Client: The target is a bacterial DUF4440 domain-containing protein, with this sequence: MNQSTEAAKIPMRFQEAWNTHDMDAFGRLFHPDATFVNRFGSYWRGVNQIVTGHTGIHATIYRDSTLENDAPDVDTIADNAAILHFWSRLSAGDAHPAGPHQIDTLILAVVTLREGEWRIQALENVTLTNPMTGAVRLRS

The starting binder is: SEEELEELNEEEEPFYQILLIAVMEAIDYLEAHPSPPAIARILDRLLKFMTKHKDKLKTGKILRRVIAILEKMPSKIAKAIKRLLKRFMKRISR

Co-folded model of the target and the binder:
Amino acid sequence: MNQSTEAAKIPMRFQEAWNTHDMDAFGRLFHPDATFVNRFGSYWRGVNQIVTGHTGIHATIYRDSTLENDAPDVDTIADNAAILHFWSRLSAGDAHPAGPHQIDTLILAVVTLREGEWRIQALENVTLTNPMTGAVRLRS
Amino acid sequence: SEEELEELNEEEEPFYQILLIAVMEAIDYLEAHPSPPAIARILDRLLKFMTKHKDKLKTGKILRRVIAILEKMPSKIAKAIKRLLKRFMKRISR
């Protein structure tokens, strides 16, 4: 079915919107009523809060940042719904107070087809950590 | 610590997220690379960042929320950043 093919493009579209820092394109990734939990546990409801939550960081600490997203694991749950899991590497640059650094996260995204468009319905972003110490770490 | 934390309005919430992310990622980096020169450099960069955005911080609401999170962290790095934020907040309230 073409549903998994279209759903599987979401991580690349997310990466492209992030890397161009285009907040209009970023907002178009989400349904109007979508939810987003960032890696710090901030919980945004609706595309307006999601875009507002990202506009400031893309104008400041992440203005020179990039994402590199892996191809997702896709679990089709209905003709119009899938669950994606994909690894994401954020490279922050010199605009960040901490200077250049990388963060790996595992993103869960529920994507749905509504009114002819596949978009994100819910997203949660989990930072990769060392379970022995709690420290953030990168994938090997 | 939850006491005294005023609700952030729609204009305040976005900058709270920016500062929180900057602080938490600075902590993460310094926990992994805890050299005294790196600590001094990043504390100075954080101070410059907050100074640049002083107008967004002068009510103290955002700073108190970030400080409350740092109060719960046992790390020496978190404590150093907490002290920096408290000093900055006191300075801009005068």
């Amino acid at each position: 079915m073409n549903q998994s093919t279209e759903a599987a493009k979401i991580p690349m579209r997310f990466q492209e919107a992030w890397n161009t820092h285009d907040m209009d394109a970023f907002g178009r990734l989400f349904h109007p009523d979508a939810t987003f939990v960032n890696r710090f546990g901030s919980y945004w409801r609706g595309v307006n809060q999601i875009v507002t939550g990202h506009t400031g960081i893309h104008a400041t600490i992440y203005r020179d940042s990039t994402l590199e997203n892996d191809a997702p694991d896709v679990d089709t749950i209905a003709d119009n719904a899938a669950i994606l899991h994909f690894w994401s590497r954020l490279s922050a640059g010199d605009a960040h107070p901490a200077g250049p650094h990388q963060i790996d996260t595992l993103i869960l995204a529920v994507v749905t087809l509504r009114e002819g468009e596949w978009r994100i319905q819910a997203l949660e972003n989990v930072t990769l950590t060392n379970p022995m110490t709690g420290a953030v770490r990168l994938r090997s | 610590s939850e006491e005294e934390l005023e609700e952030l309005n729609e204009e305040e919430e976005p900058f709270y997220q920016i500062l929180l992310i900057a602080v938490m990622e600075a902590i993460d980096y310094l926990e992994a690379h805890p050299s005294p020169p790196a600590i001094a450099r990043i504390l100075d960069r954080l101070l410059k960042f907050m100074t640049k955005h002083k107008d967004k911080l002068k009510t103290g609401k955002i700073l108190r929320r970030v400080i409350a999170i740092l109060e719960k962290m046992p790390s020496k790095i978190a404590k150093a950043i907490k002290r920096l934020l408290k000093r900055f907040m006191k300075r801009i309230s005068r």

Consultant: All structures and binding outcomes here are computational predictions, and none has been measured.

Client: The first candidate is P14H. In binder helix 1, P14 rests against target T52. What happens?

Consultant: Predicted binding is essentially unchanged. Histidine keeps the T52 contact and adds no others, so this spot seems to accept either ring. The starting design remains the reference.

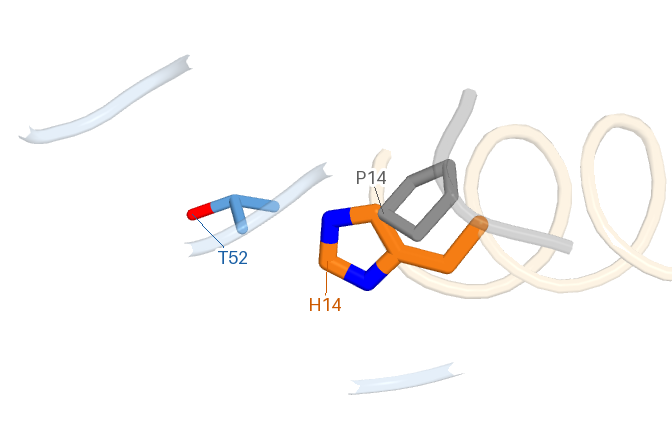
P14H beside target T52, with the old side chain gray, the new one orange and target residues blue. Each close-up shows one of several predicted models, with close polar atoms joined by dashes; some don't hold up in repeat predictions, and the text doesn't count them.

Client: What about E25D, further along helix 1? E25 forms a salt bridge with target R39, hydrogen bonds to Y62, H96 and H101, and touches I103.

Consultant: The modelled interface improves, making this the reference. D25 gives up H101 and I103 but keeps the salt bridge and the bonds to Y62 and H96, and now nestles against H96. The same charge on a shorter side chain probably fits this polar cluster with less strain.

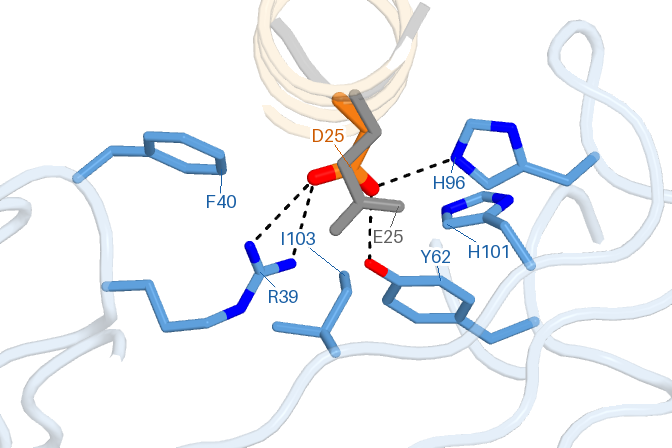
E25D among target R39, Y62, H96 and H101.

Client: Next is I18L/D28L, both in helix 1. I18 lies against target G56, I57 and T60, while D28 touches V136.

Consultant: This is expected to be a much weaker binder. L18 has the same neighbours as before, and L28 adds target F40 to V136. No partner is lost, so shape may be the problem, but the pair alone cannot show which substitution is responsible.

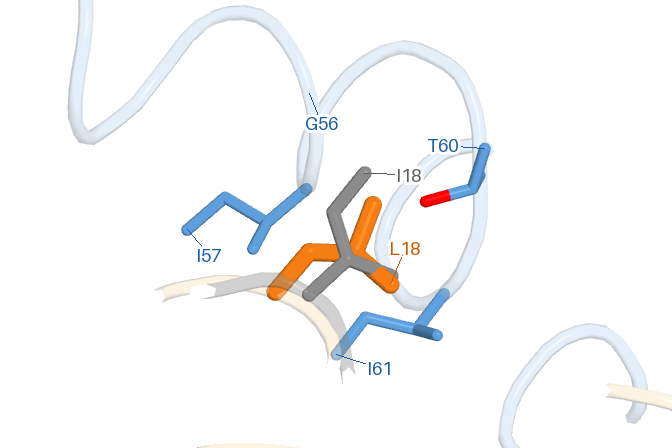
I18L beside target G56, I57 and T60.

Client: And I18Y/I42W? I18 sits on that same patch, and I42, in binder helix 2, meets target A98.

Consultant: The modelled interface deteriorates sharply. The binder has no reliable predicted placement, so I cannot describe new contacts. Either large aromatic ring might crowd the target.

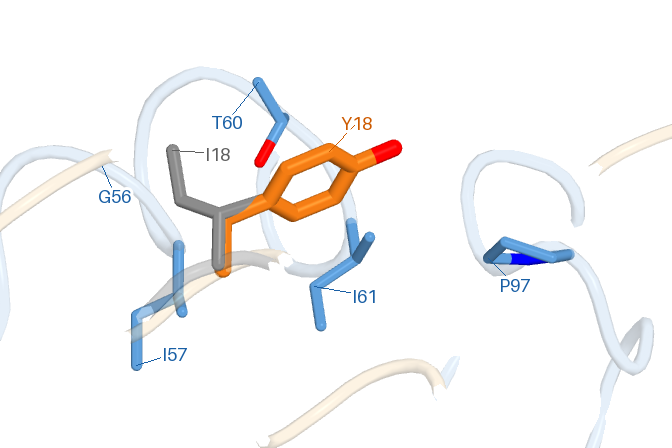
The I18Y site with target G56, I57, T60 and P97.

Client: How does Q17R fare? Q17, in helix 1, hydrogen bonds to S42 on a target strand.

Consultant: Predicted binding stays about level. Arginine only grazes S42. Elsewhere, binder R45 gains contact with target G99, and binder I21 loses target I57. The S42 bond appears dispensable in this setting.

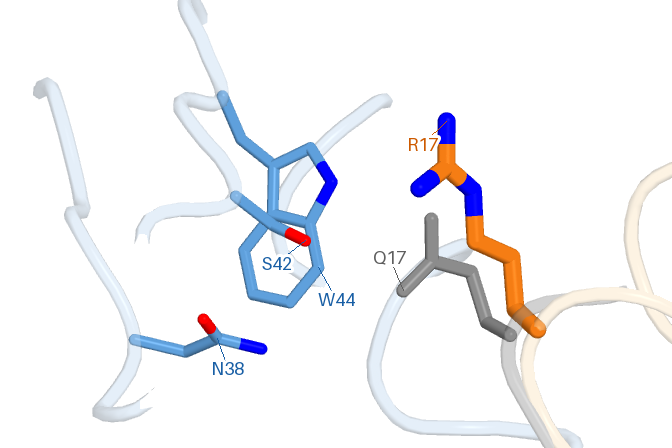
Q17R near target N38, S42 and W44.

Client: In helix 2, consider R45N/L46K. R45 hydrogen bonds to the backbone of target D94, H96 and P97, and both binder residues lean on P97.

Consultant: The pair is predicted to destabilize the complex severely. N45 still touches P97 but keeps only the bond to that residue, and K46 has no lasting target contact. Asparagine probably cannot span the loop as arginine does, while lysine is a poor hydrophobic partner for proline. Either or both could account for the loss.

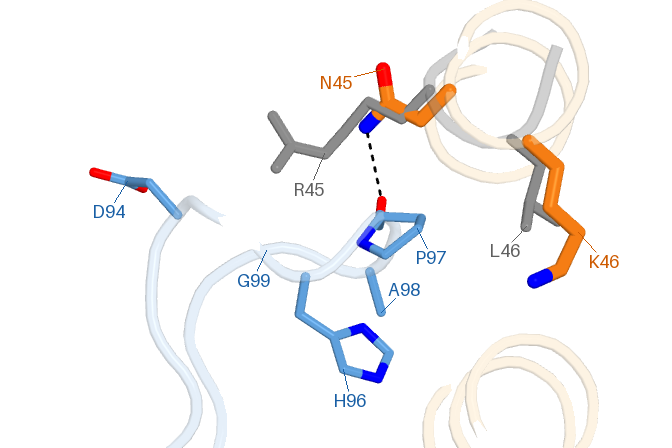
R45N/L46K along the target loop from D94 to G99.

Client: What does Q17E/K90R do? Q17 has its bond to target S42, and K90, in helix 4, has no consistent target partner.

Consultant: There is little change in predicted binding. E17 hydrogen bonds to both N38 and S42, R90 stays out of the interface, and binder I21 loses target I57. The extra bond may merely offset the cost of taking a charged group out of water.

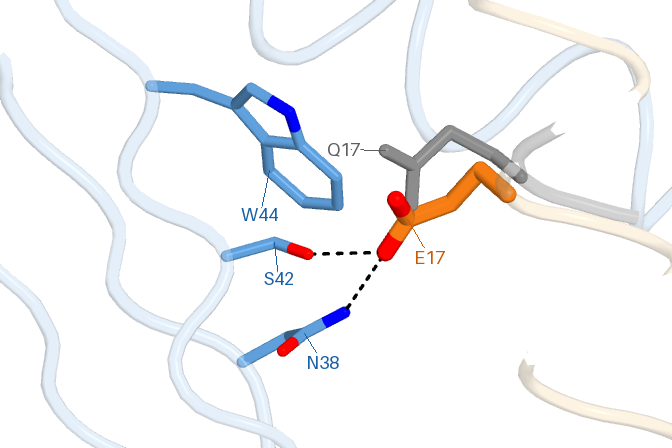
Q17E facing target N38, S42 and W44.

Client: Then A32R, where the helix 1 alanine just brushes target V136?

Consultant: The modelled interface is about as good as before. Arginine makes only glancing contact with target Q102 and V136, and binder I21 again loses I57. Position 32 seems too peripheral for the extra length to help.

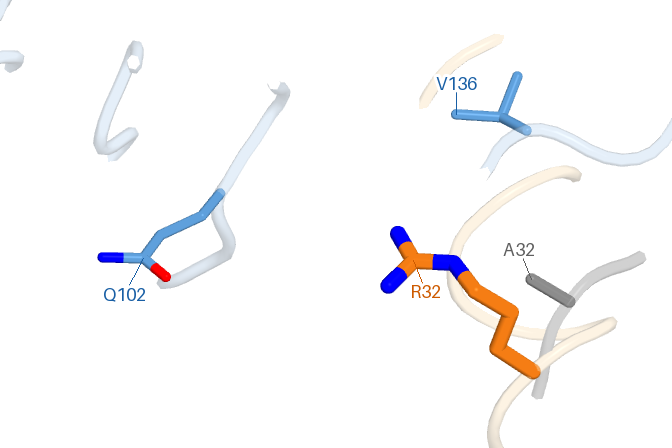
A32R near target Q102 and V136.

Client: What about I18L alone, replacing the isoleucine on target G56, I57 and T60?

Consultant: Predicted binding is greatly reduced, so this substitution would suffice to explain the I18L/D28L result. Leucine touches the same residues, so the partners alone give no explanation. It branches one carbon further from the backbone than isoleucine, which may put its bulk too close to the target helix.

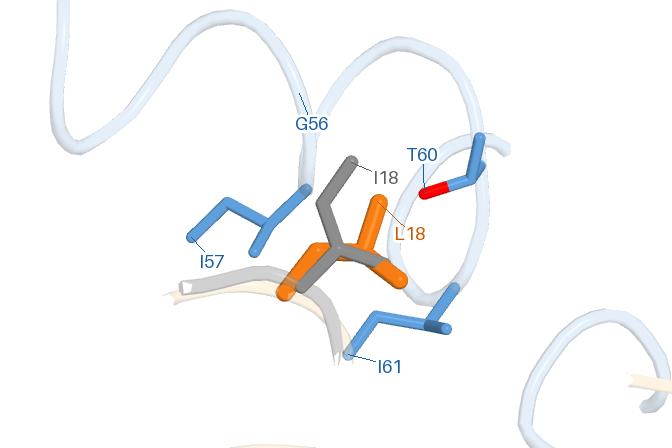
I18L against target G56, I57, T60 and I61.

Client: And I18Y alone, on that same stretch of target?

Consultant: It too is expected to be a far weaker binder. Tyrosine still meets G56, I57 and T60. Glycine has no side chain, which lets helices approach closely, and a large ring probably hinders that approach.

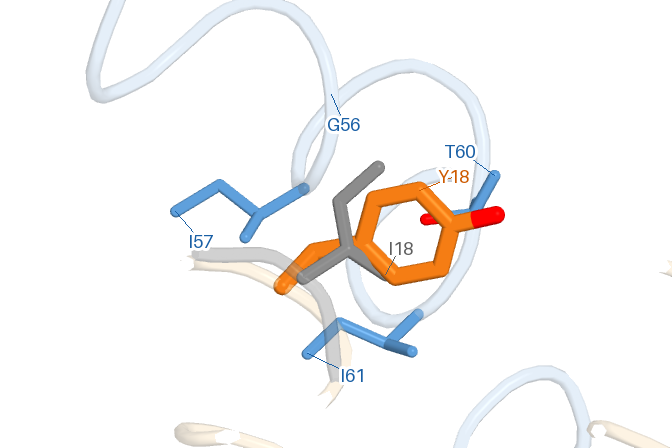
I18Y against target G56, I57, T60 and I61.

Client: Next comes Q17W/L46W. Q17 bonds to target S42, and L46 rests on target P97.

Consultant: The modelled interface deteriorates substantially. W17 hardly reaches S42, while W46 stays on P97. Binder R45 loses its backbone bonds to H96 and P97, though it gains a D94 salt bridge and contact with G99, and binder I21 loses I57. Since position 17 tolerated arginine, I suspect W46 disturbs neighbouring R45, but neither tryptophan is tested alone.

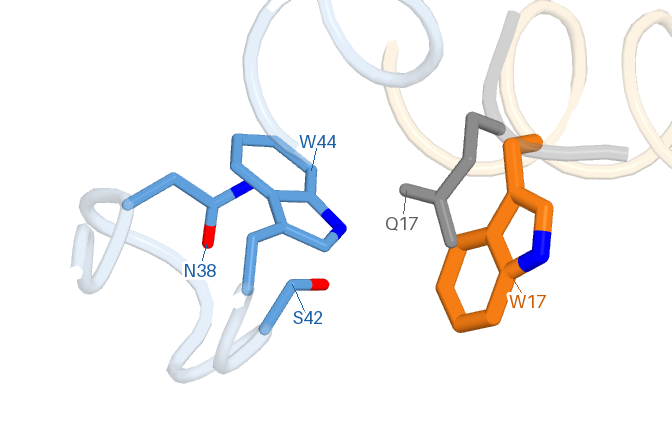
Q17W near target N38, S42 and W44.

Client: What happens with only D28L, where the aspartate touches target V136?

Consultant: Predicted binding is effectively the same. Leucine reaches both F40 and V136, yet the added hydrophobic contact brings no clear benefit. This supports I18L as the source of the loss when the two were combined.

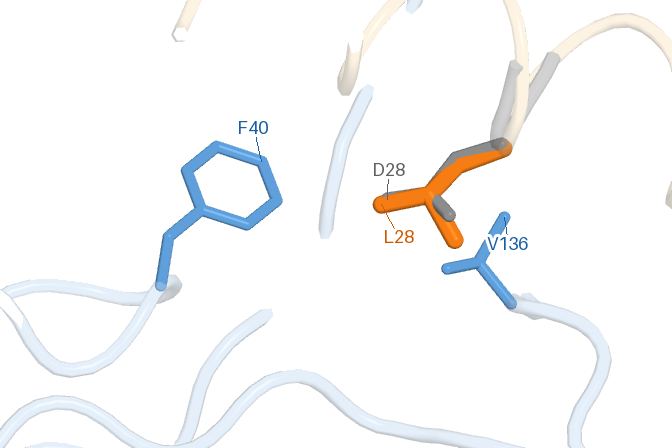
D28L beside target F40 and V136.

Client: How about I42T, at the helix 2 contact with target A98?

Consultant: The complex is predicted to be about equally stable. The smaller, more polar threonine only skims P97 and A98, and binder R45 loses its bond to the P97 backbone. Neither close contact with A98 nor that single bond seems essential.

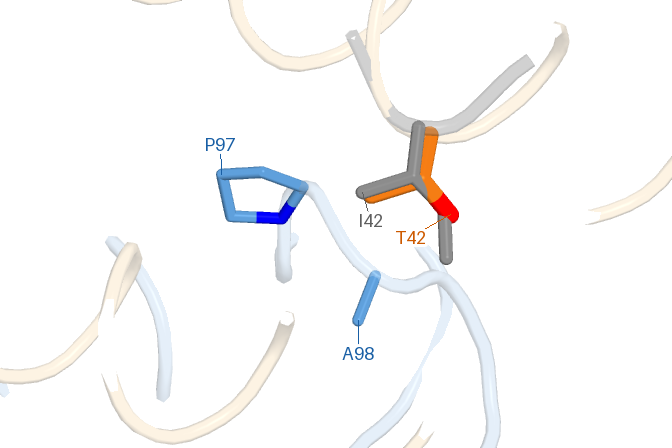
I42T next to target P97 and A98.

Client: Now I21H. In helix 1, I21 sits among target F40, I57, I61 and Y62.

Consultant: This is expected to be a stronger binder, and it becomes the reference, carrying E25D along. Histidine keeps all those neighbours. Further along the helix, binder E13 gains a hydrogen bond to target W44 and contact with T52, and binder Q17 gains a bond to N38. The flat, polar ring may suit its aromatic surroundings and let the helix settle more favorably.

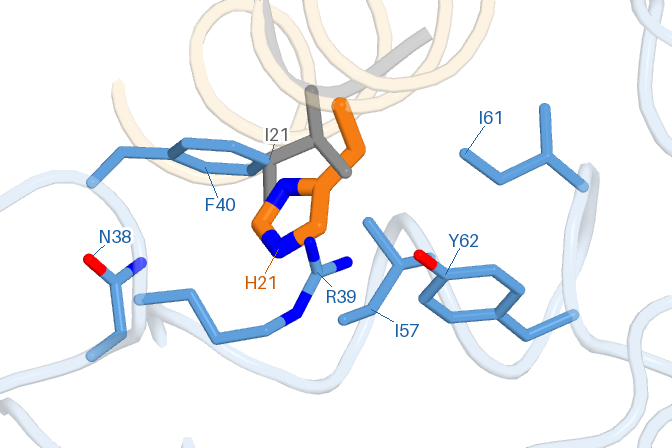
I21H among target F40, I57, I61 and Y62.

Client: What about Q17E/L20V? Q17 now bonds to target N38 and S42 and touches W44 and G53. L20, also in helix 1, lies on target F40.

Consultant: Predicted binding is reduced. E17 keeps both bonds and W44 but loses G53, and V20 still touches F40. Binder E13 loses both W44 and T52. E17 might repel E13, one helical turn away, or the shorter valine might cover F40 less well. Q17E looked harmless earlier, but that was before I21H.

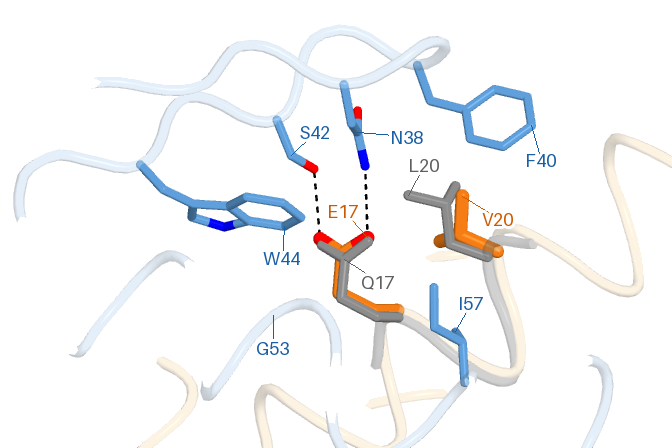
Q17E/L20V near target N38, F40, S42 and W44.

Client: And I18V/R87E? I18 contacts target G56, I57 and T60, while R87, in helix 4, makes no sustained target contact.

Consultant: The pair is predicted to stabilize the complex, and both substitutions join the reference. V18 keeps G56 and I57 but lets go of T60, and E87 stays off the target. Valine retains isoleucine's branching at the beta carbon with less bulk, which would fit the tight space suggested by leucine and tyrosine. Still, the charge reversal at 87 may contribute, and the two are not separated.

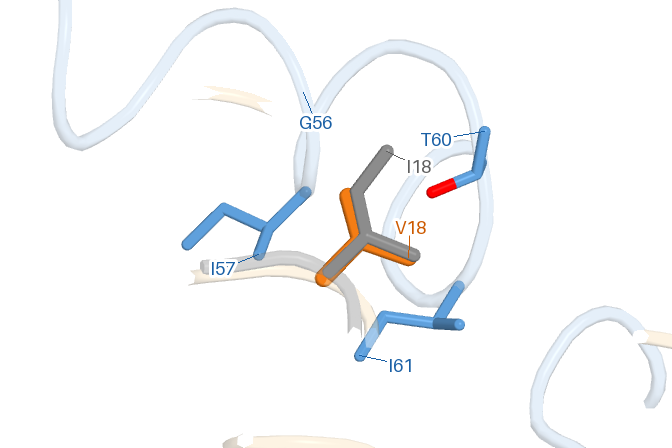
I18V beside target G56, I57 and T60.

Client: How does E13S/H21W do? E13 bonds to target W44 and touches T52, and H21 now contacts F40, I57 and Y62.

Consultant: The modelled interface deteriorates. S13 no longer holds onto the target, while W21 keeps the histidine's partners and adds N38. Binder Q17 loses its bonds to N38 and S42, and binder L20 leaves F40. Serine is probably too short to reach W44, and tryptophan may push the helix away, so either could be responsible.

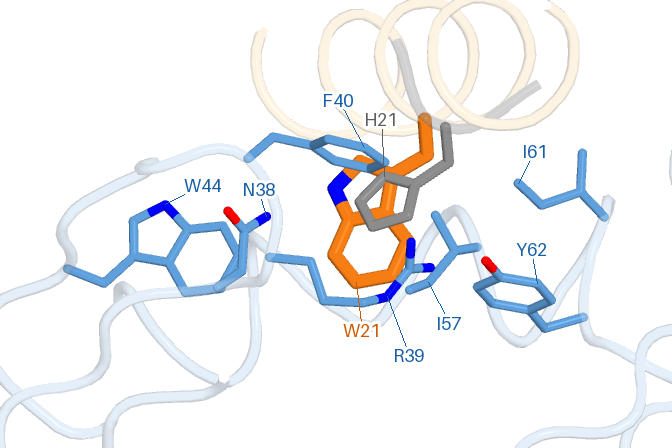
H21W among target N38, F40, I57 and Y62.

Client: What of M24E/F49Y? M24, in helix 1, lies on target F40, and F49, in helix 2, covers target T60, I61 and P97.

Consultant: Predicted binding is sharply reduced. E24 remains on F40. Y49 hydrogen bonds to T60 and keeps I61 but loses P97. Binder A22 also loses target I61, and binder Y29 loses H101. A charge against F40 may be costly, and the new hydroxyl may draw the ring off P97, though their separate effects are unknown.

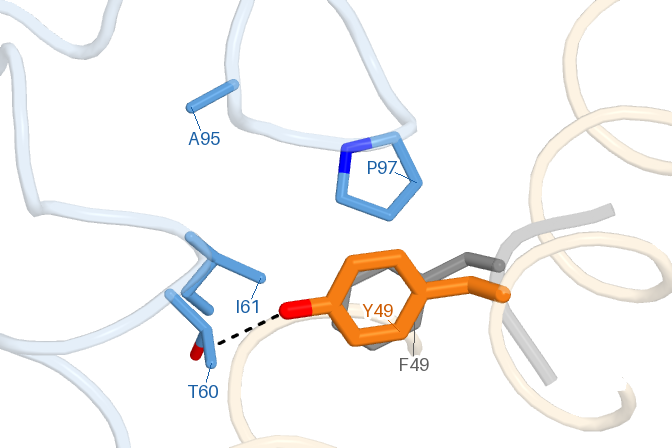
F49Y beside target T60, I61 and P97.

Client: Which design is best overall?

Consultant: The reference with I18V/I21H/E25D/R87E. It has a confidently modelled interface and is expected to be a much stronger binder than the start. Its sequence is: SEEELEELNEEEEPFYQVLLHAVMDAIDYLEAHPSPPAIARILDRLLKFMTKHKDKLKTGKILRRVIAILEKMPSKIAKAIKRLLKEFMKRISR

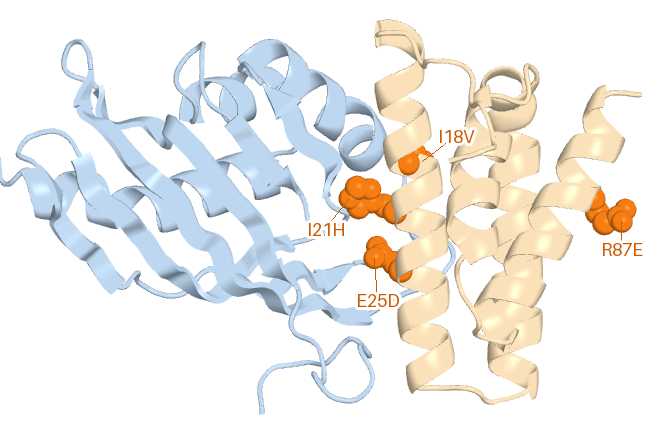
The whole final complex, with the target pale blue, the binder pale orange and side chains that differ from the start as orange spheres.

Client: So what does this target want from a binder?

Consultant: The predictions favor a close-fitting helix 1 with modestly sized side chains at its centre. That means a beta-branched residue, valine or isoleucine, at 18 against target G56 and I57, histidine at 21 among F40, I57 and Y62, and aspartate at 25 to engage R39, Y62 and H96. Around these, the best model has E13 bonding to target W44, Q17 bonding to N38 and S42, and hydrophobic L20 and M24 covering F40.

On helix 2, they favor keeping R45 for the target loop backbone at D94, H96 and P97, with hydrophobic L46 and F49 against P97, although this evidence comes from paired substitutions. Binder positions 14, 28, 32 and 42 each tolerate the single substitution tried there.

The clearest things to avoid are leucine and tyrosine at 18. Tryptophan at 21 or 46, and new charges at 24 or 46, are also suspect, though each appears only in a pair. Throughout, predicted binding seems to depend more on fit than on adding contacts.